Designing an antibody Fv against nitrogen fixation protein NIFU

The target is nitrogen fixation protein NIFU from Mycoplasmatota: MHFNPNQAREIIMKHYMQPNNRENLDPNQETKTYFSNTCSDKLDLQLYWDGEILKDAKFQGNGCAIFVASTDIFLSLIQNKTKTEITELAKLFNKFVNQEELSQTKINQLENLWVFYNVKTHLNRVACATLTSNTFINEK

The starting antibody Fv, numbered sequentially along each chain, is: VH: EVQLQQSGAELVKPGASVKLSCTASGFTYTLRFFHWVKQRPEQGLEWIGRINTGSGETKYDPKFQGKATITADTSSNSAYLQLSSLTSEDTAVYYCSRLPTRYSEDYWGQGTLVTVSA VL: DIQMTQSPSSLSASLGGKVTITCKASQDVYKFLAWYQHKPGKGPRLLIHYASNLAPGIPSRFSGSGSGRDYSFSISNLEPEDIATYYCLQYYLPSTFGGGTKLEIK

Predicted structure:
């Protein structure tokens, strides 16, 4: 994969400084809280489903720019998708950040998540990049 | 259907305590919060407090600190309001409620009249 | 806690007219604000939630708007059934009703 680190940094900073899906959470809605096992990231997540389709997702939390940006980008990607599609996208993103061989078609499905291609060079940043997406892999 | 069913009217003496109940039925999901509201004709609606049924955490309006105690029983999907040291100012209708979210409407119980009289 | 200042405390209007009620919060409530109708002998009825979202079954002649600390509620084409007391409720931290507005229709 041809990776542009300057463009990636600009996109990460955009989603860190002006996230689209980070806002004050609804006090009357259930919040699911997740912690990273390897860093101090904390995710507070609210999901709004219509049947199997995710209609909206909002988050708060504490963490590094990689955590905030990957959360915001992933939540934007999964809007209006089914639980199954979201799980498959989360699994695909894990393969991508571990630099497994993927077709260009599969890479295109990740949209702006491509900016996290090099997070593997720092193990804590892999955990930061995948904290939010991994919450959708083992949910029943 | 979905409803919040409250206990019946209470007639109590000054200085006593009373415990009101609210039971949720027909919900397809776990109620996270029960709210209690006091209604008097001249003073309008006053929010008393709420309980988070998952954590047991309560929050109260400062006016009701020491007056009200809110508890829950998740096995019966119920919440309770205990009022202590009753005075004539505690005479009111008390509602339990699940307040609205961004994506959902609210639900209210039928109200419980508490009358404090010598 | 958050104080809610609701204005006016009472008003009188003609059938078919329009009224506007305001609520000002002591701090930002981030649109976690609802409008309720309350009639004697009945429980509160939700009209508007999240500042501007019309509750199910509520006619579009009811409307809400606002953000931050400043919120408005309007009823157009007033009908006799609109005689009631109206309340704002902030439910951001933790919850506070406004003082209410008693509406009479001539």
């Amino acid at each position: 994969m041809h990776f542009n680190p300057n463009q990636a940094r600009e996109i990460i900073m955009k989603h860190y400084m002006q996230p689209n899906n980070r806002e004050n959470l609804d006090p009357n809605q259930e919040t699911k809280t997740y912690f990273s096992n390897t860093c101090s990231d904390k995710l507070d997540l609210q999901l709004y489903w219509d049947g199997e389709i995710l209609k909206d997702a909002k988050f708060q939390g504490n963490g590094c720019a990689i955590f905030v940006a990957s959360t915001d980008i992933f939540l934007s990607l999964i809007q209006n998708k089914t639980k199954t599609e979201i799980t498959e996208l989360a699994k695909l993103f894990n393969k991508f950040v571990n630099q497994e061989e993927l077709s260009q078609t599969k890479i295109n499905q990740l949209e702006n998540l491509w900016v996290f291609y090099n997070v593997k060079t720092h193990l804590n940043r892999v955990a930061c990049a995948t904290l939010t997406s991994n919450t959708f892999i083992n949910e029943k | 259907e979905v409803q919040l069913q409250q206990s019946g009217a209470e007639l109590v003496k000054p200085g006593a305590s009373v415990k009101l109940s609210c039971t949720a039925s027909g919900f397809t999901y776990t109620l996270r919060f029960f709210h209690w509201v006091k209604q008097r004709p001249e003073q309008g609606l006053e929010w008393i407090g709420r309980i988070n049924t998952g954590s047991g955490e309560t929050k109260y309006d400062p006016k009701f600190q020491g007056k009200a105690t809110i508890t829950a029983d998740t096995s019966s999907n119920s919440a309770y309001l205990q009022l202590s040291s009753l005075t004539s100012e505690d005479t009111a209708v008390y509602y339990c409620s699940r307040l609205p979210t961004r994506y959902s409407e609210d639900y209210w119980g039928q109200g419980t009249l508490v009358t404090v009289s010598a | 806690d958050i104080q809610m200042t609701q204005s006016p405390s009472s008003l009188s209007a003609s059938l078919g007219g329009k009224v506007t009620i305001t609520c000002k919060a002591s701090q930002d409530v981030y649109k976690f604000l609802a409008w309720y109708q309350h009639k004697p002998g009945k429980g509160p009825r939700l009209l508007i939630h999240y500042a501007s979202n019309l509750a199910p079954g509520i006619p579009s002649r009811f409307s809400g708007s606002g953000s931050g600390r400043d919120y408005s509620f309007s009823i157009s084409n007033l009908e006799p059934e609109d005689i009631a007391t109206y309340y704002c409720l902030q439910y951001y931290l933790p919850s506070t009703f406004g003082g209410g507005t008693k509406l009479e229709i001539k």

All structures and binding effects described here are computed predictions, and none has been measured.

What happens when the starting Fv, our first template, receives Y to H at position 30 of VL, in CDR-L1?

Result: The mutation is predicted to be neutral. Tyrosine rests against target N24, and histidine keeps that contact while adding a hydrogen bond. The new bond may only repay the cost of taking its polar partners away from water. The template is unchanged.

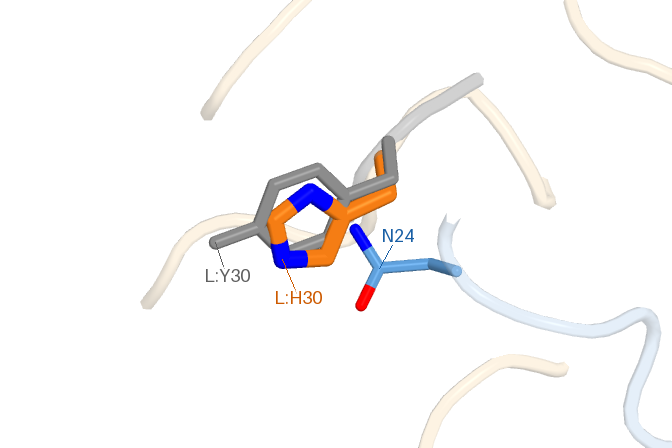
Y to H at VL position 30, with the old side chain in gray, the new one in orange and target N24 in blue. Dashes in these pictures mark polar contacts in a single prediction; a bond that most other predictions lack is treated as absent in the text.

How does an acidic side chain fare there, with Y to D at position 30 of VL?

Result: Predicted affinity stays about the same. Aspartate still lies against target N24, and VH Y103 gains a contact with target K55. An aromatic ring therefore seems dispensable here, but with no clear gain the template keeps its tyrosine.

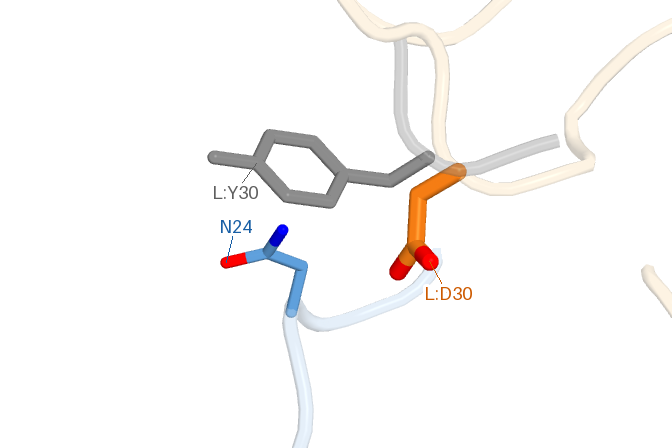
Y to D at VL position 30, beside target N24.

What is the effect of R to H at position 102 of VH, in CDR-H3?

Result: This candidate is computed to be unfavorable. The arginine forms a salt bridge with target E23 and uses its backbone to hydrogen-bond to target D26, although it also sits near the positive target K58. Histidine gives no reliable model of the complex. Being shorter and mostly uncharged, it probably cannot sustain the salt bridge.

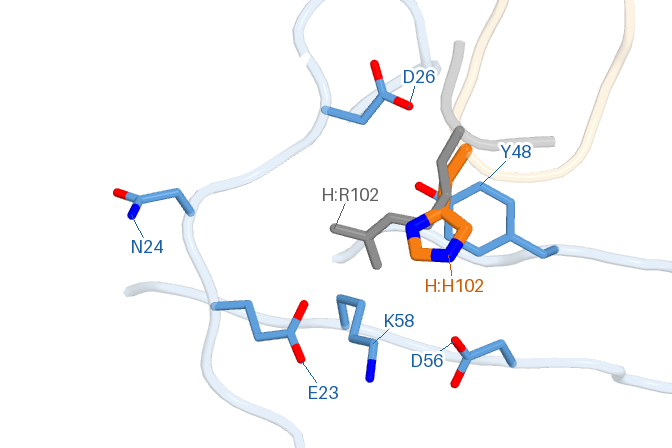
R to H at VH position 102, with target E23, N24, D26, Y48, D56 and K58.

What follows from N to D at position 52 of VH, in CDR-H2?

Result: The mutation is predicted to be beneficial. Neither asparagine nor aspartate makes a lasting contact with the target, though VH F33 now meets target Q29. The added negative charge might adjust the neighboring binder loops, but the contacts do not establish a cause. VH D52 joins the template.

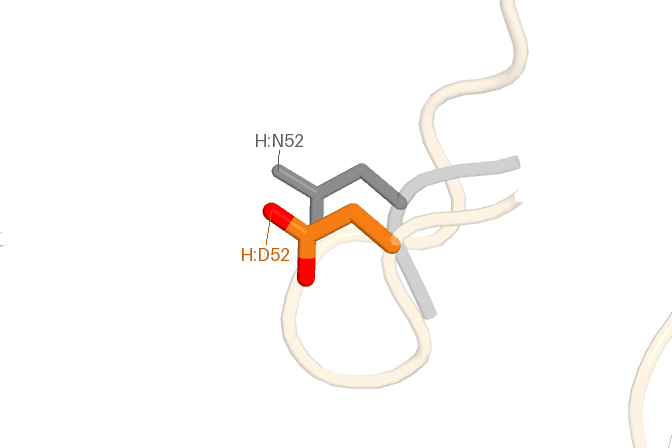
N to D at VH position 52, with no target residue near enough to be drawn.

How does the template respond to F to L at position 32 of VL, in CDR-L1?

Result: Predicted affinity decreases sharply. The phenylalanine lies along a target loop, against N24, L25, D26 and P27, whereas the leucine candidate cannot be placed on the target with confidence. Leucine is also hydrophobic, which suggests that the broad, flat shape of the ring matters.

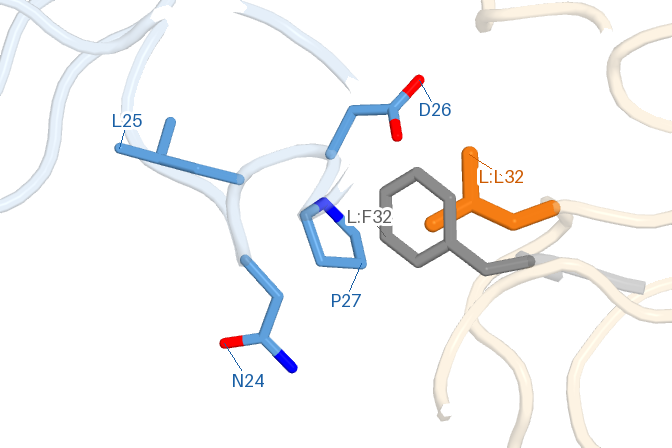
F to L at VL position 32, with target N24, L25, D26 and P27.

What about Y to Q at position 50 of VL, in CDR-L2?

Result: The mutation is predicted to be strongly deleterious. The tyrosine only grazes target E23, and the glutamine candidate has no dependable bound structure. So light a contact does not explain so large a loss. The ring may instead support nearby binder loops.

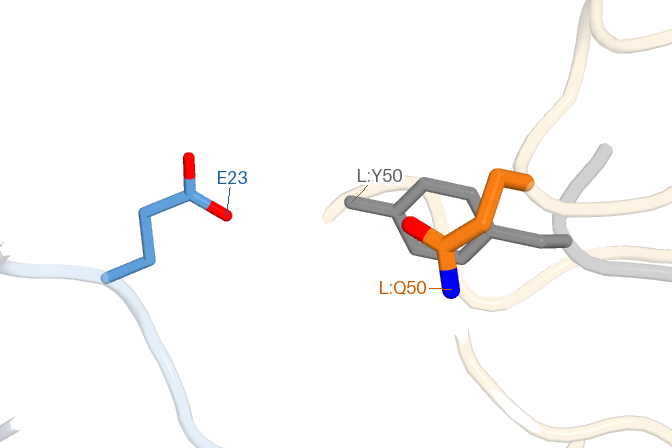
Y to Q at VL position 50, near target E23.

What does the same exchange do in CDR-L1, as Y to Q at position 30 of VL?

Result: It is computed to be unfavorable. Glutamine forms a hydrogen bond with target N24 but gives up the packing that tyrosine, histidine and aspartate all provide. A bond from a flexible side chain appears to be a poor substitute for that close fit.

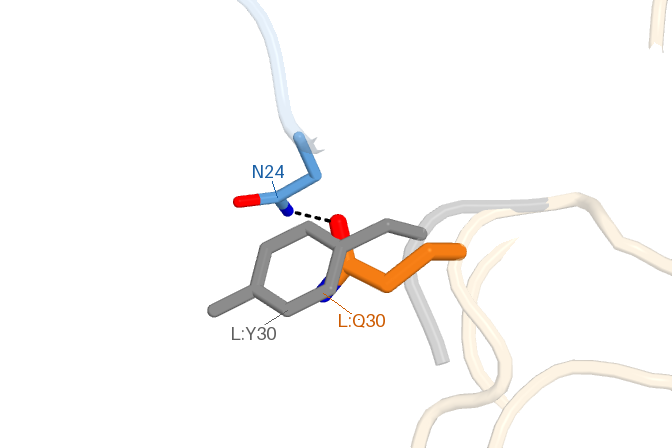
Y to Q at VL position 30, next to target N24.

How does F to M at position 32 of VL compare with the template?

Result: This mutation is predicted to be severely damaging. Methionine still touches target L25, D26 and P27 but no longer N24, and VH R102 loses a hydrogen bond that it makes to the target N24 backbone in the current template. Together with the leucine candidate, this suggests that the ring holds the loop in a way that these nonaromatic side chains cannot.

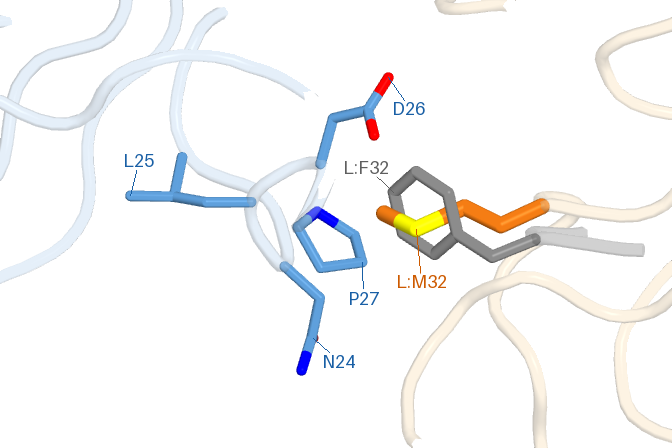
F to M at VL position 32, alongside target N24, L25, D26 and P27.

What comes of Y to H at position 91 of VL, in CDR-L3?

Result: Predicted affinity decreases. Tyrosine brushes target D26, P27 and N28, while histidine makes a hydrogen bond to N28. Elsewhere, VL Y92 settles against target P27 and VH T101 loses its contact with target Q29. The smaller ring may fill the site less well, at a cost the new bond does not cover.

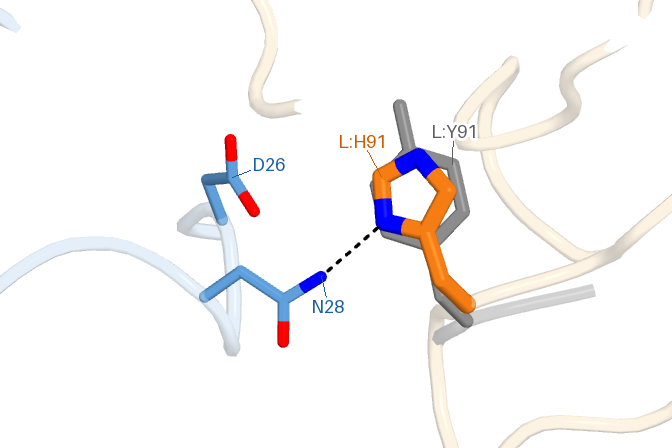
Y to H at VL position 91, with target D26 and N28.

How does a positive charge fare in CDR-L1, with Y to R at position 30 of VL?

Result: The mutation is predicted to be deleterious. Arginine leans on target N24 as tyrosine does, so the contacts leave the loss unexplained. One possibility is that long, flexible side chains suit this position poorly, since glutamine also loses ground while the more compact histidine and aspartate do not.

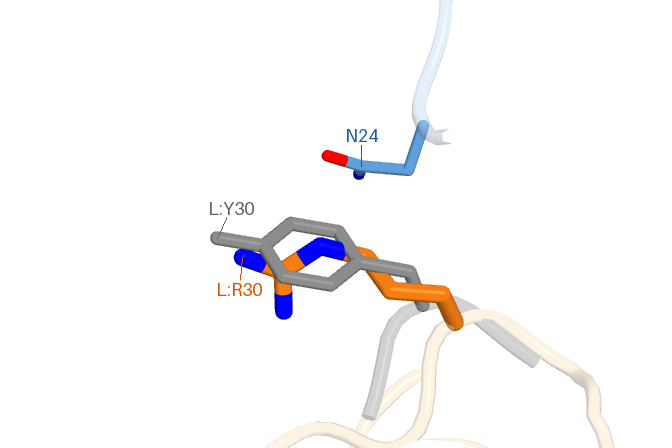
Y to R at VL position 30, beside target N24.

What happens when VH takes both F to D at position 33, in CDR-H1, and Y to N at position 103, in CDR-H3?

Result: The pair is computed to be highly unfavorable. In the template, VH F33 covers target N28 and Q29, while VH Y103 sits against target strand residues Y48 and D56 and hydrogen-bonds to D56. The candidate's binding geometry is uncertain. Trading both rings for small polar groups plausibly removes too much packing, but neither mutation can be blamed individually.

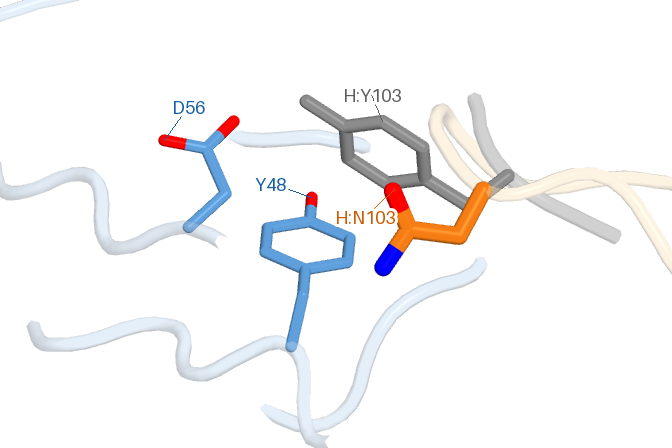
Y to N at VH position 103, with target Y48 and D56.

What does Y to D at position 103 of VH do by itself?

Result: It is predicted to be damaging. Aspartate keeps contact with target Y48 but loses both the packing and the hydrogen bond with target D56, whose negative charge probably repels it. VH R102 shifts to target Y48 and a salt bridge with D56, abandoning target E23 and the N24 backbone. VH F33 also parts from target Q29.

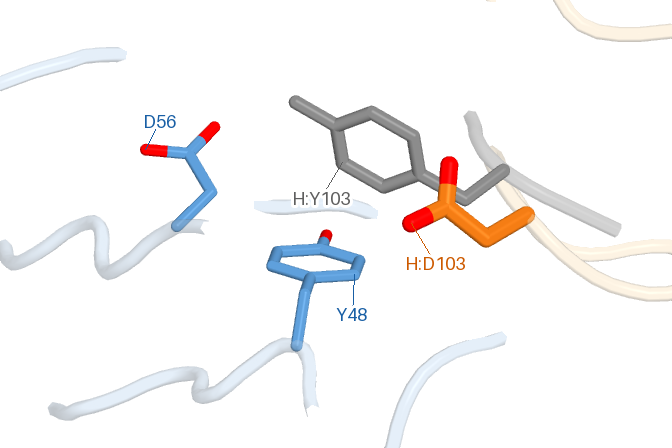
Y to D at VH position 103, near target Y48 and D56.

How does a longer side chain affect CDR-H3, with T to M at position 101 of VH?

Result: Predicted affinity decreases greatly. Both residues fit against target N28 and Q29. With methionine, VH R102 gains contact with target Y48 and VH F33 loses contact with target Q29. These modest shifts hardly account for the outcome, and the small, branched threonine may be needed to shape CDR-H3.

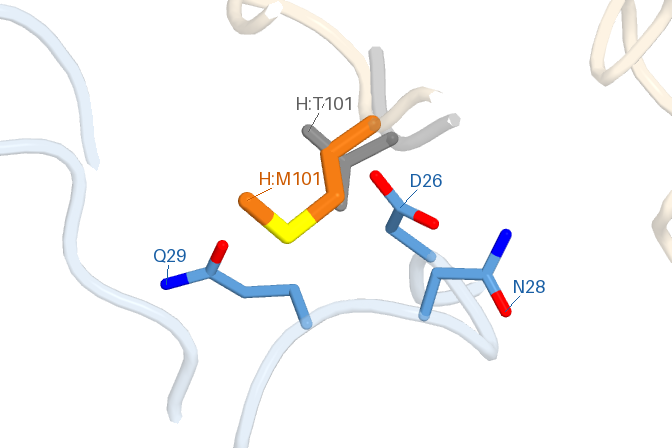
T to M at VH position 101, with target D26, N28 and Q29.

What results from combining R to I at position 102 of VH with Y to N at position 91 of VL?

Result: The combination is predicted to be strongly deleterious. No trustworthy bound arrangement emerges, so the new contacts are unknown. Isoleucine cannot reproduce arginine's salt bridge to target E23 or its side-chain bond to the target N24 backbone, and asparagine offers less surface than tyrosine near target D26, P27 and N28. Either mutation, or both, could be responsible.

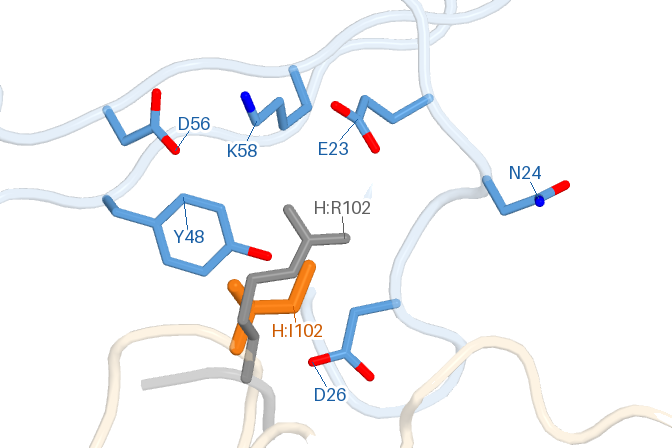
R to I at VH position 102, with target E23, N24, D26, Y48, D56 and K58.

What is the effect of removing a side chain from CDR-L3, with Y to G at position 92 of VL?

Result: The mutation is predicted to be advantageous. Tyrosine only skims target N24 and P27, and glycine retains a faint contact with P27. Meanwhile, VH Y103 comes to rest on target Q29. Shedding a little-used ring, or freeing the backbone, may let the Fv seat better. VL G92 joins VH D52 in the template.

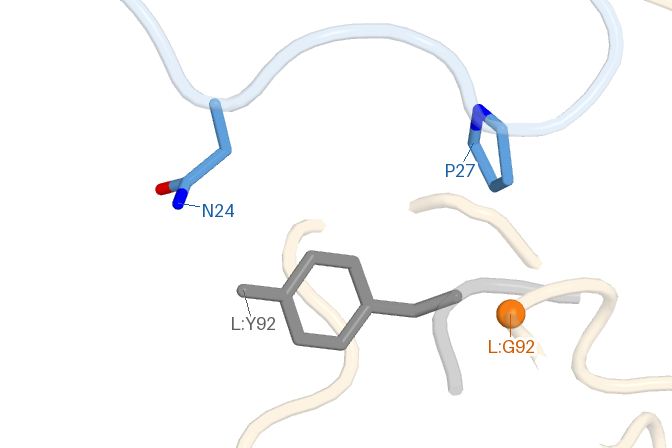
Y to G at VL position 92, near target N24 and P27.

How does the template respond to Y to H at position 103 of VH together with Y to W at position 91 of VL?

Result: Predicted affinity increases. VH H103 preserves the packing against target Y48 and D56 and the hydrogen bond to D56, though not the contact with target Q29. VL W91 turns tyrosine's glancing contacts with target D26, P27 and N28 into close packing and adds a hydrogen bond to D26, while VH H35 loses its bond to target N28. The larger ring is a plausible source of the gain, but neither mutation is tested alone. Both enter the template.

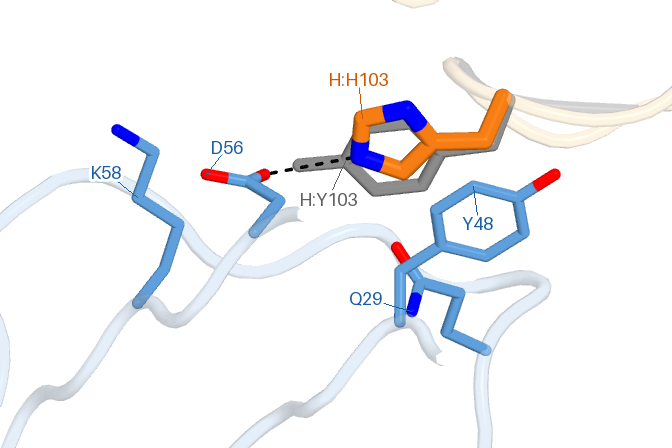
Y to H at VH position 103, with target Q29, Y48, D56 and K58.

What does Y to H at position 30 of VL do in this updated template?

Result: It is again predicted to be neutral. Histidine keeps tyrosine's contact with target N24 and adds a hydrogen bond, while VH F33 loses a contact with target E30. The extra bond brings no evident net benefit, and the template retains VL Y30.

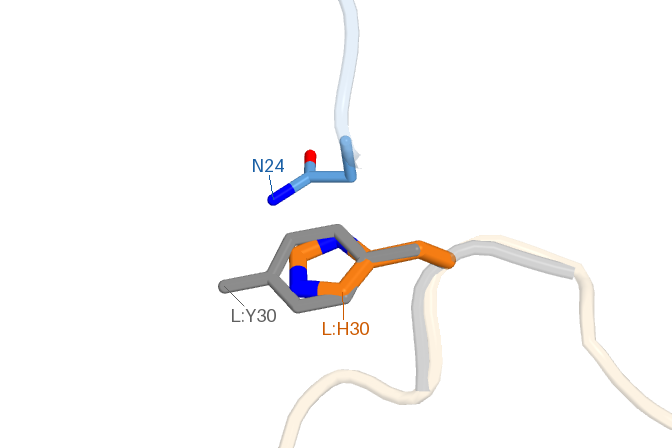
Y to H at VL position 30, shown with target N24.

The best design overall carries N to D at position 52 and Y to H at position 103 of VH, with Y to W at position 91 and Y to G at position 92 of VL. It is computed to be far more favorable than the starting Fv, and its interface is modelled with confidence.

Its sequence is: VH: EVQLQQSGAELVKPGASVKLSCTASGFTYTLRFFHWVKQRPEQGLEWIGRIDTGSGETKYDPKFQGKATITADTSSNSAYLQLSSLTSEDTAVYYCSRLPTRHSEDYWGQGTLVTVSA VL: DIQMTQSPSSLSASLGGKVTITCKASQDVYKFLAWYQHKPGKGPRLLIHYASNLAPGIPSRFSGSGSGRDYSFSISNLEPEDIATYYCLQWGLPSTFGGGTKLEIK

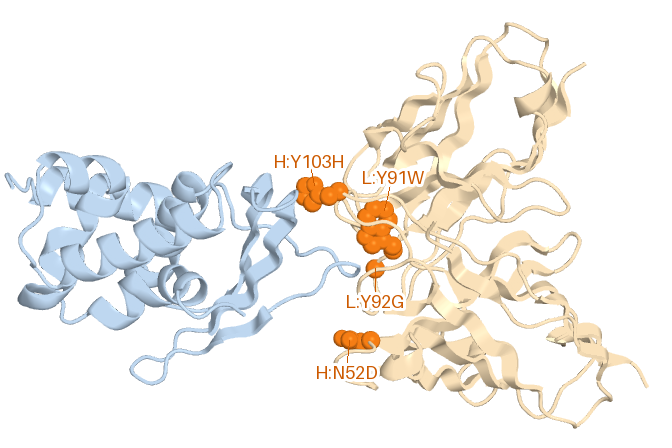
The whole final complex, with the target in pale blue, the binder in pale orange and the side chains that differ from the start as orange spheres.

Against this target, the predictions favor a binder that lines the target loop from E23 to E30 with aromatic rings and meets each acidic end with an arginine. VH R102 pairs with target E23, and VH R32 with target E30. Between them, VL F32 covers target N24 through P27, VL W91 covers target D26 through N28, and VH F33 covers target N28 through E30, beside the compact VH T101. In the model, VH R50, VH P100 and VL L93 also hold target P27 or N28, although these positions, like VH R32, are never varied.

At VH position 103, the predictions favor a ring that can lie against target Y48 and donate a hydrogen bond to target D56, as tyrosine and histidine both do. They also favor aspartate at VH position 52 and glycine at VL position 92, despite little or no direct contact. VL position 30 accepts tyrosine, histidine or aspartate, but fares worse with glutamine or arginine.

The predictions argue against leucine or methionine at VL position 32, methionine at VH position 101, losing VH R102, and placing an acid opposite target D56. They also caution against assuming that a lightly touching residue such as VL Y50 is free to change, or that an added hydrogen bond will make up for lost packing.